User: A glutamate sits beside a patch of alanines on a helix of uroporphyrinogen-III synthase from Gammaproteobacteria, the target of this two-helix minibinder.

Target sequence: MRILNPRPARQAAALTQTLRDAGHAVIELPLLAVEPLALSTQARAQIMALDRYDGVVFVSANAARYAVSAITDYWPQWPQPLPCVAVGQATAAVLEAEGLQVHIAAQEDSEGMLALAVLQQVAGQRWLVCRGEDGRELLPTTLRARGATVDTLALYRRFLPDAARGAWASCYPRPDAVILSSAMMWQNWQQIAGTEATQPWLITVSERLADRVRDAGAERVLCAGGAQPAHWLAAVQALAGE

Starting binder: SEEERRAELQRRLDELMAERLRRIAAAKAGPNTPEAYAEMYAASKPLRQEYYDVIDLLSGGADDE

Structure prediction before any mutation:
């Protein structure tokens, strides 16, 4: 089959190689890119005052990586104590390599983080939330409702690469299937493919994304059930056998 | 096998973590100065990049919240 791999260029190689080793043609066409944001005066002030926070929340591995880079420019030694909350294992691993102790959500989402004991009684506390420019407001909103002062630190943005439209315009023959690993990737695919967006098979990372894709009128939808190369390969092989 | 591939990646992650923490401990036990930590950070850039690459391979490139 011809598979469009829309992963960011830095993260595409493993999936591409897995699918090519199985005999599939792979088109690498990034539909999502990530770049660091320049630190505003306010962001620098928040980092310089890091020892005044009761804790820090990291909502993604990218948030943690960019936070480590920015903070270590101002704090050669991390302030102690510094309670850290990570959305999941990948995010926690970034922070643990800095020698930090990390509270890790059991469910890797905002709801899972909000269930952690360290975030229950936060009235009168100050918390810093390290995140992308865009994201869910549930976490900061709920912590404020629990009585915390919450500052947000936007460290990176996610966007549709400028080259994507031209790359799609030149992409012939068209792919048989498109990999969709996030809601933003689905949105960006629709932006470049327009009325063609539902013609290929749409292989989704989750049933939640599959439902969103079906609600938009797509009939050729298959849930891979995970983000590992093996999950994507199993879905592609199921389609190829038909 | 995928299980074997993940086990190998996990072992490599643990090795990189241990080396990173060992370098932090050495900076703390030695001069323990801002300059010593800055030098350790500069010398550790390739190690940190490899560590992040292994995280990405294990996670499948996890999404933002």
């Amino acid at each position: 089959m011809r598979i469009l791999n829309p992963r960011p260029a830095r993260q595409a190689a493993a999936l591409t190689q897995t699918l090519r080793d199985a005999g599939h043609a792979v088109i690498e066409l990034p539909l999502l890119a990530v770049e660091p944001l320049a630190l505003s005066t306010q962001a620098r002030a928040q980092i310089m005052a890091l020892d005044r926070y009761d804790g820090v929340v990291f909502v993604s591995a990218n948030a943690a990586r960019y936070a480590v880079s920015a903070i270590t420019d101002y704090w050669p030694q991390w302030p102690q104590p510094l309670p850290c909350v990570a959305v999941g294992q990948a995010t926690a691993a970034v922070l643990e390599a800095e020698g930090l102790q990390v509270h890790i959500a059991a469910q890797e989402d905002s709801e899972g983080m909000l269930a952690l004991a360290v975030l229950q009684q936060v009235a009168g506390q100050r918390w810093l939330v390290c995140r992308g420019e865009d994201g869910r407001e549930l976490l900061p909103t709920t912590l404020r409702a629990r009585g915390a002062t919450v500052d947000t630190l936007a460290l990176y943005r996610r966007f549709l690469p400028d080259a994507a439209r031209g790359a799609w315009a030149s992409c012939y023959p068209r792919p048989d299937a498109v990999i969709l690993s996030s809601a933003m990737m689905w949105q960006n695919w629709q932006q470049i493919a327009g009325t063609e967006a539902t013609q290929p098979w749409l292989i989704t990372v989750s049933e939640r994304l599959a439902d969103r894709v079906r609600d938009a009128g797509a009939e050729r939808v298959l849930c891979a059930g995970g983000a590992q190369p093996a999950h994507w390969l199993a879905a592609v092989q199921a389609l190829a056998g038909e | 096998s995928e299980e074997e591939r993940r086990a190998e990646l996990q072992r490599r992650l643990d090795e990189l973590m241990a080396e990173r923490l060992r370098r932090i401990a050495a900076a703390k036990a030695g001069p323990n100065t801002p300059e010593a930590y800055a030098e350790m950070y500069a010398a550790s850039k390739p190690l940190r990049q490899e560590y992040y690459d292994v995280i990405d391979l294990l996670s499948g490139g996890a999404d933002d919240e």

How is each step judged?

Advisor: It is compared with the incumbent, the best design so far. The structures and the effects on binding all come from computation, not measurement.

User: The first step is I24T with D64F. Binder Ile24 rests against that glutamate, target Glu98, while binder Asp64 hydrogen-bonds to target Ser60 and Tyr156 and pairs with Arg158. What happens?

Advisor: Predicted binding is weaker, so the starting design stays. Thr24 has no steady partner, and Phe64 only grazes target Glu108. Losing the aspartate's polar bonds may be the cost, though either replacement could be responsible.

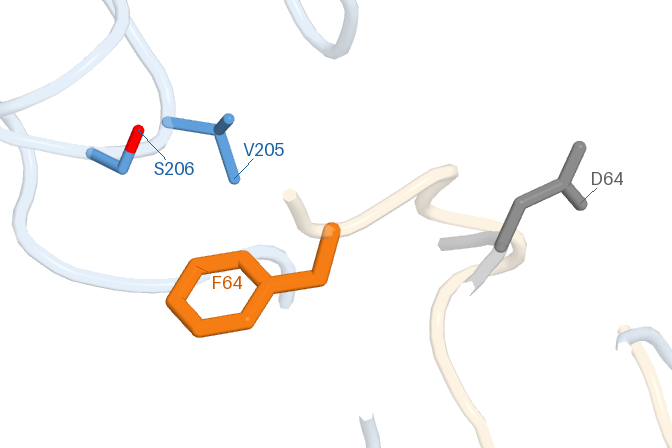
D64F near target Val205 and Ser206, with the old binder overlaid on the new pose (old side chain gray, new orange, target blue). In every panel, a dashed line is a polar contact in that particular model; the discussion ignores those that don't recur across predictions.

User: What about L21N with E65Q? Binder Leu21 skims target Glu96, Ala97 and Gly99. Binder Glu65 meets target Val87 and Asp109, hydrogen-bonds to Ser110 and pairs with Arg136, close to the like-charged Glu111.

Advisor: The modelled interaction gets far weaker, and both are dropped. The binder cannot be placed reliably, so a need for leucine's nonpolar surface or glutamate's charge is only a guess.

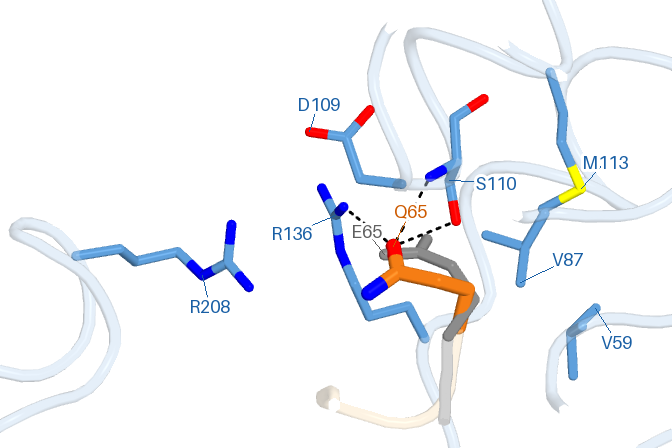
E65Q with target Val87, Asp109, Ser110 and Arg136.

User: Next come R6T and D63Y. Binder Arg6 hydrogen-bonds to target Gln228, and binder Asp63 lies against target Ser182.

Advisor: This pair is expected to reduce affinity greatly and is not kept. No trustworthy arrangement emerges. Threonine may be too short to reach Gln228, but its effect cannot be separated from the tyrosine's.

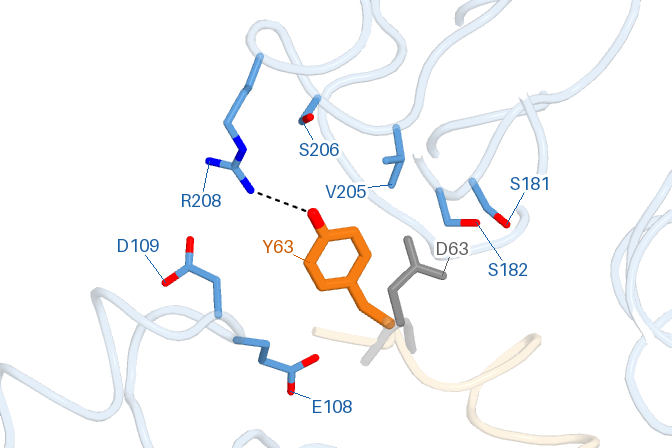
D63Y with target Ser181, Ser182 and neighbouring residues.

User: Binder Tyr37, on the second helix, leans on the target loop at Pro76 and Gln77. How does Y37L fare?

Advisor: Predicted binding is weaker, leaving the incumbent in place. The variant's docking is uncertain. A branched leucine probably covers this loop less well than a flat ring, a common partner for proline.

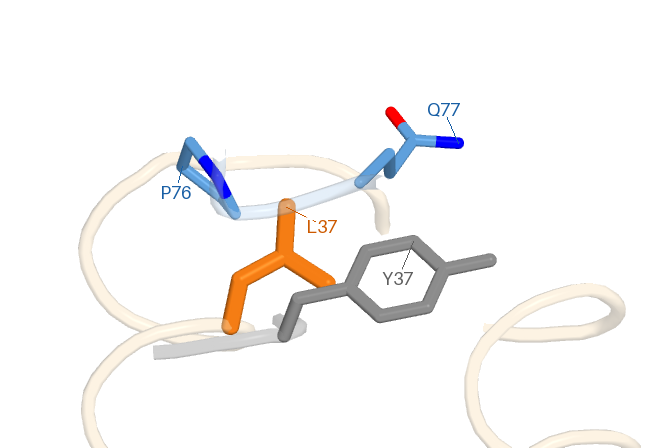
Y37L overlaid on the earlier pose, with target Pro76 and Gln77.

User: And Y37F, replacing the same tyrosine against the same loop?

Advisor: The modelled interaction gets stronger, making this the incumbent. Phe37 keeps both loop contacts, binder Tyr41 now reaches target Pro76, and binder Asp56 gains a hydrogen bond to target Gln11. Taken with the leucine result, this suggests that the site favors an aromatic ring and does better without the hydroxyl.

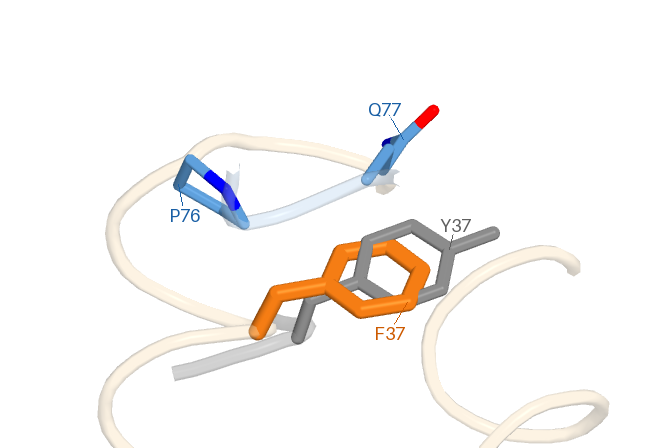
Y37F with target Pro76 and Gln77.

User: Now take M17R with Y41R. Binder Met17 lies on target Glu96 and Ala97. Binder Tyr41 touches target Thr72 and Pro76 and hydrogen-bonds to Glu98.

Advisor: Predicted binding is far stronger, and both replacements carry forward. Arg17 keeps methionine's contacts, and Arg41 forms a salt bridge with target Asp73. Binder Arg48 also engages target Val68 and Glu98, although some contacts with target Pro76, Gln77 and Ala97 lapse. Positive charge plausibly suits this acidic surface, but neither arginine can take the credit alone.

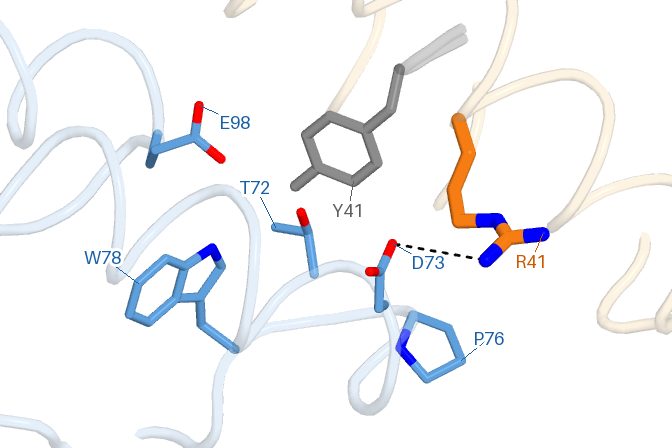
Y41R with target Thr72, Asp73, Pro76, Trp78 and Glu98.

User: What of R20Q with Y52R? Binder Arg20 touches target Ala97 and pairs with Glu98, while binder Tyr52 rests on target Arg65 and Val94.

Advisor: The modelled interaction gets much weaker, so neither stays. There is no dependable structure to inspect. One possibility is that arginine at 52 gives up the ring's packing and is repelled by target Arg65.

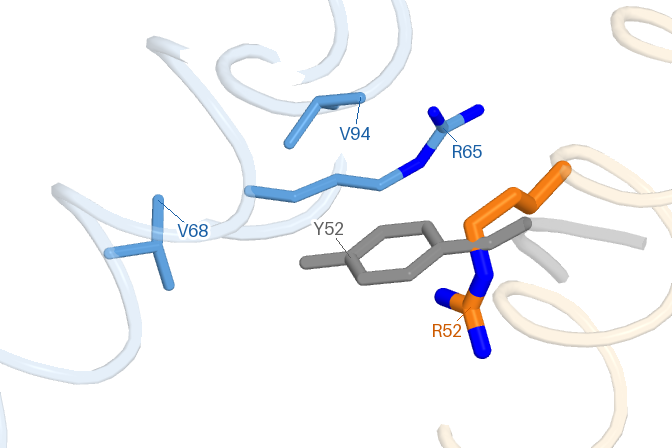
Y52R with target Arg65, Val68 and Val94.

User: Binder Leu57 just brushes target Ala14. What does L57M do?

Advisor: Predicted binding is about the same, and leucine remains. Met57 only skirts target Gln228, while the backbone of binder Asp63 gains a hydrogen bond to target Arg158. Position 57 seems peripheral.

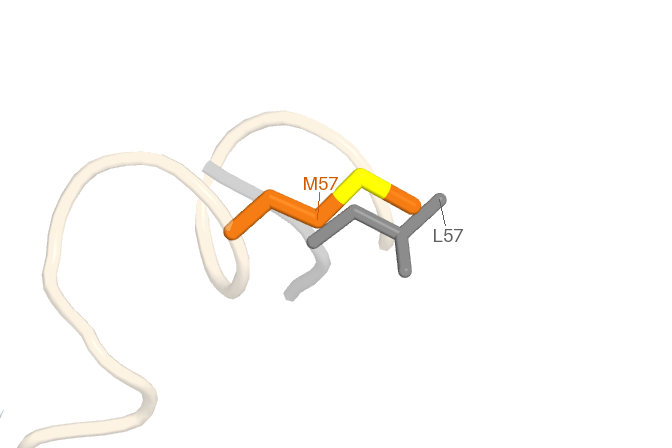
L57M, with no target residue close enough to draw.

User: How about A27Q with I55F? Binder Ala27 has no regular partner, and binder Ile55 sits on target Ala90, Ala93 and Val94.

Advisor: The step is expected to reduce affinity and is set aside. Gln27 grazes target Pro76 and Gln77. Phe55 keeps the alanines but loses Val94, and binder Arg17 and Arg20 lose some packing. The ring may shift the binder, though the glutamine could also contribute.

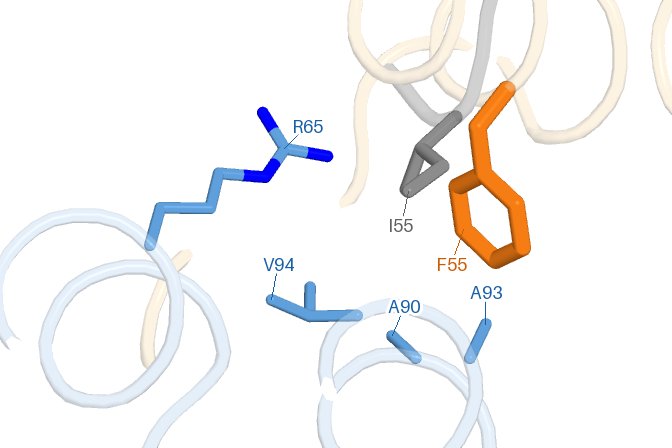
I55F with target Arg65, Ala90, Ala93 and Val94.

User: Consider I24H with D56T. Binder Ile24 contacts target Glu98, and binder Asp56 forms a salt bridge with target Arg65.

Advisor: Predicted binding is far weaker, so the incumbent holds. His24 hardly reaches target Pro76 or Glu98. Thr56 touches target Gln11 and hydrogen-bonds to Arg65, and binder Arg48 loses target Val68 and Glu98. The missing charge pairs and packing probably outweigh new bonds from binder Glu65 to target Ser110.

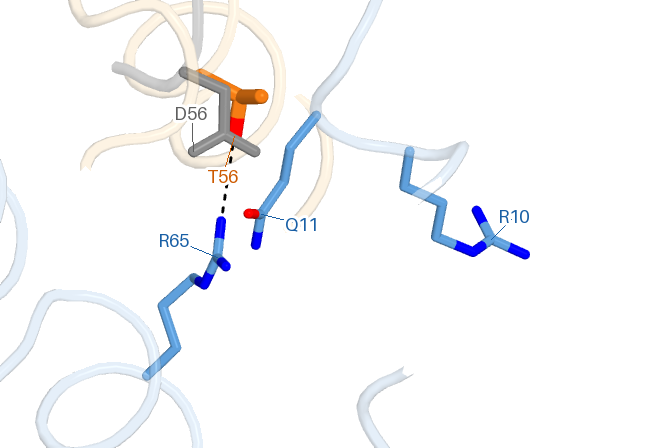
D56T with target Arg10, Gln11 and Arg65.

User: And R20D with Y51I? Binder Arg20 meets target Ala97 and Glu98. Binder Tyr51 covers target Ala93 and Ala97 and hydrogen-bonds to the backbone of Ala93.

Advisor: The modelled interaction gets far weaker, and the pair is discarded. No reliable binding mode appears. Aspartate could repel Glu98, and isoleucine cannot supply tyrosine's hydrogen bond, so both are suspects.

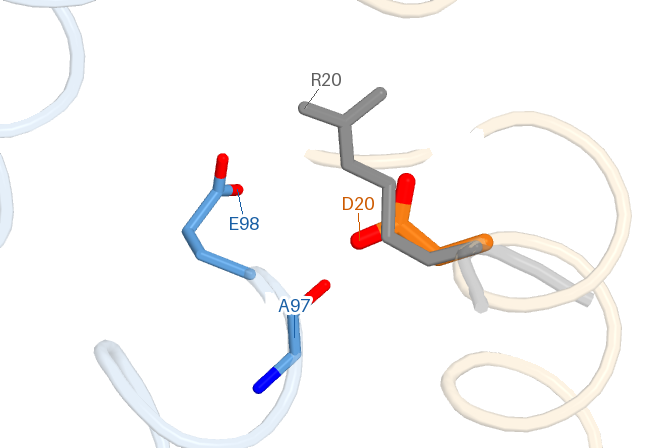
R20D overlaid on the earlier pose, with target Ala97 and Glu98.

User: Next are D53T and I55Y. Binder Asp53 pairs with target Arg10, and binder Ile55 covers target Ala90, Ala93 and Val94.

Advisor: Expected affinity hardly changes, and the incumbent stays. Thr53 makes no lasting contact, and Tyr55 loses Val94 just as phenylalanine does. The contacts do not explain why this step fares better than that one, but a ring at 55 is apparently not always costly.

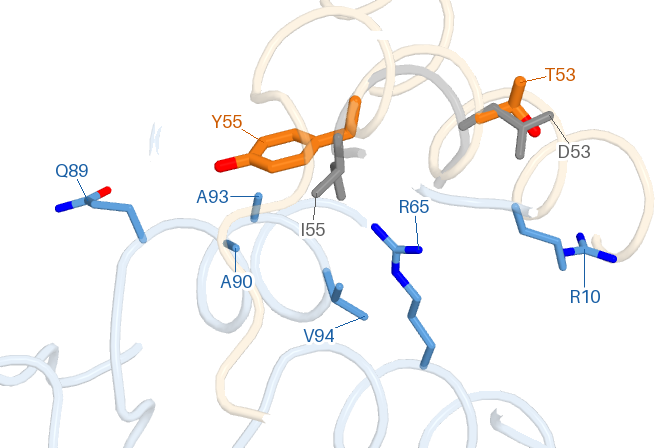
I55Y and D53T with target Arg10, Ala90, Ala93 and Val94.

User: What if Y51I comes with I55F? Binder Tyr51 and Ile55 together cover target Ala90, Ala93, Val94 and Ala97.

Advisor: Predicted binding is much weaker, and neither is adopted. The binder's placement is again unresolved. Both steps containing Y51I fall sharply, which suggests that the tyrosine matters, although it is never replaced alone.

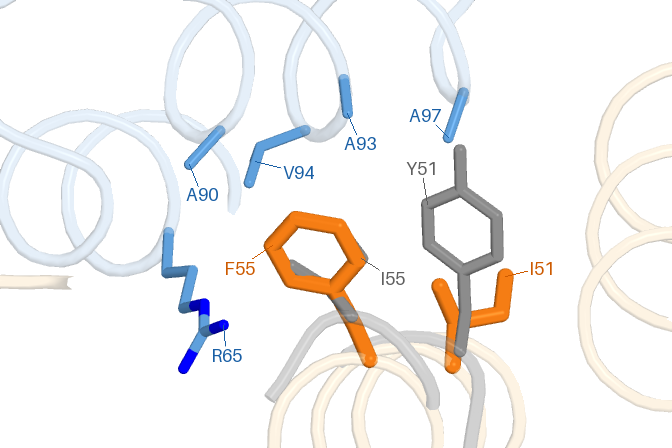
I55F and Y51I with target Ala90, Ala93, Val94 and Ala97.

User: How do R5Y and A27S fare? Binder Arg5 lightly touches target Ala14 and Thr18, and binder Ala27 has no steady partner.

Advisor: The modelled interaction is essentially unchanged, so they are left out. Neither new side chain holds a target contact, probably because both lie outside the binding face.

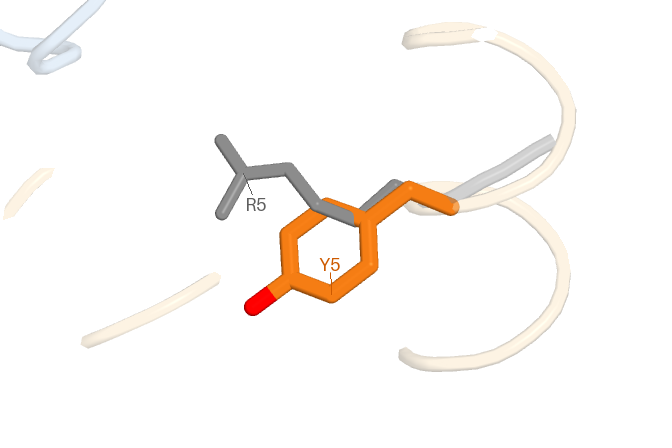
R5Y, with the old binder overlaid on the new pose and no target residue close enough to draw.

User: Binder Gly61, in the tail, makes glancing contact with target Arg7. What about G61D?

Advisor: Predicted binding stays about level, and glycine is retained. Asp61 forms a salt bridge with Arg7 and a hydrogen bond to target Ser181, but binder Gly60 loses its backbone bond to Arg7. The gains and the loss may cancel.

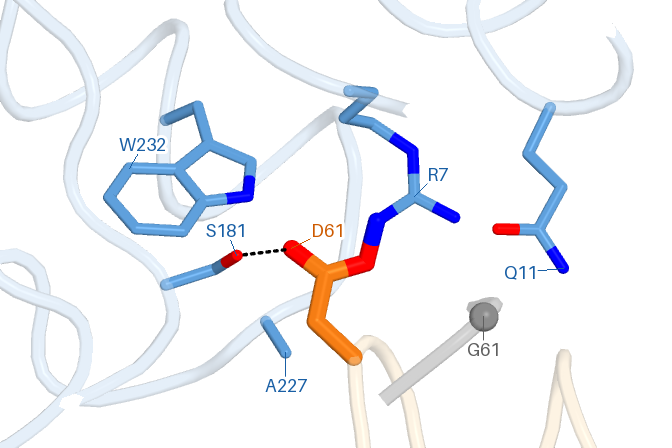
G61D with target Arg7, Ser181 and neighbouring residues.

User: What does R20L do, given binder Arg20's contact with target Ala97 and salt bridge to Glu98?

Advisor: It is expected to enhance affinity and joins the incumbent. Leu20 keeps Ala97 without the salt bridge. Binder Leu21, Phe37 and Arg41 gain packing on target Ala97, Gln77 and Thr72 respectively, while binder Arg48 leaves target Val68. Nonpolar contact seems to matter more than charge here, which also fits the paired steps with glutamine and aspartate.

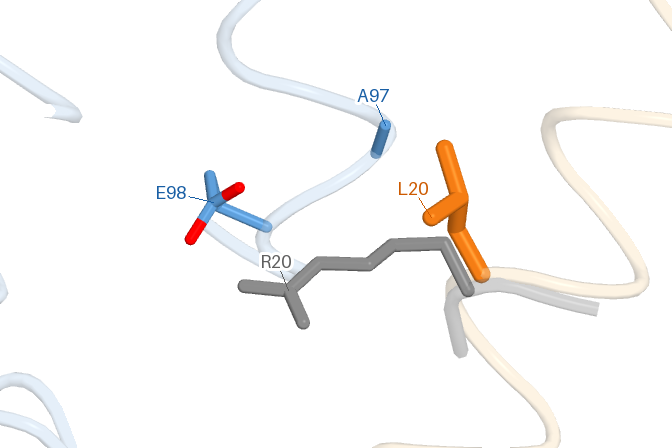
R20L with target Ala97 and Glu98.

User: And I24M with N32D? Binder Ile24 rests on target Glu98, and binder Asn32 hydrogen-bonds to target Gln77.

Advisor: The modelled interaction is about as strong as before, so the incumbent stands. Met24 and Asp32 keep those same contacts, which likely explains the tie. Elsewhere, binder Asp64 pairs with target Arg158, and binder Leu20 loses target Ala97.

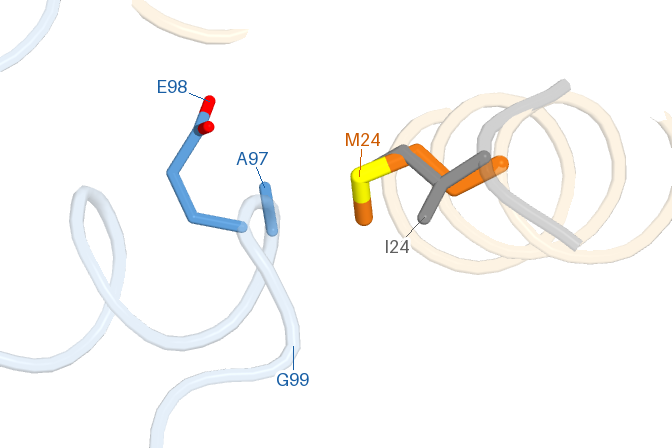
I24M with target Ala97, Glu98 and Gly99.

User: Which design is best overall?

Advisor: The one carrying M17R, R20L, Y37F and Y41R. Its predicted binding is far stronger than the starting design's, and its interface is modelled with confidence. In this complex, binder Arg41 pairs with target Glu98 instead of Asp73 and hydrogen-bonds to the backbone of target Pro76.

Final binder: SEEERRAELQRRLDELRAELLRRIAAAKAGPNTPEAFAEMRAASKPLRQEYYDVIDLLSGGADDE

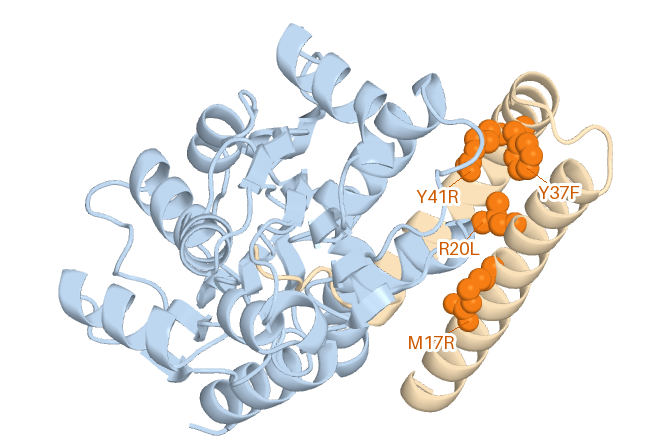
The final complex, with the target pale blue, the binder pale orange and the changed side chains as orange spheres.

User: What does this target want from a binder?

Advisor: The predictions favor nonpolar cover over target Ala90, Ala93, Val94 and Ala97, supplied by binder Leu20, Leu21, Tyr51, Tyr52 and Ile55, plus an aromatic ring at binder position 37 against target Pro76 and Gln77. Leu20 and Phe37 have the clearest support, since each is introduced alone.

Around that patch, they favor complementary charges: binder Arg17 by target Glu96, binder Arg41 and Arg48 at target Glu98, and binder Asp56 at target Arg65. Binder position 24 appears to suit isoleucine or methionine.

They argue against leucine at binder position 37. On the less certain evidence of paired replacements, they also disfavor short polar residues at 20 or 24, arginine at 52, and giving up binder Tyr51, Asp56 or the acidic tail. Replacements at binder positions 5, 57 and 61 bring no predicted gain, even when one adds a salt bridge.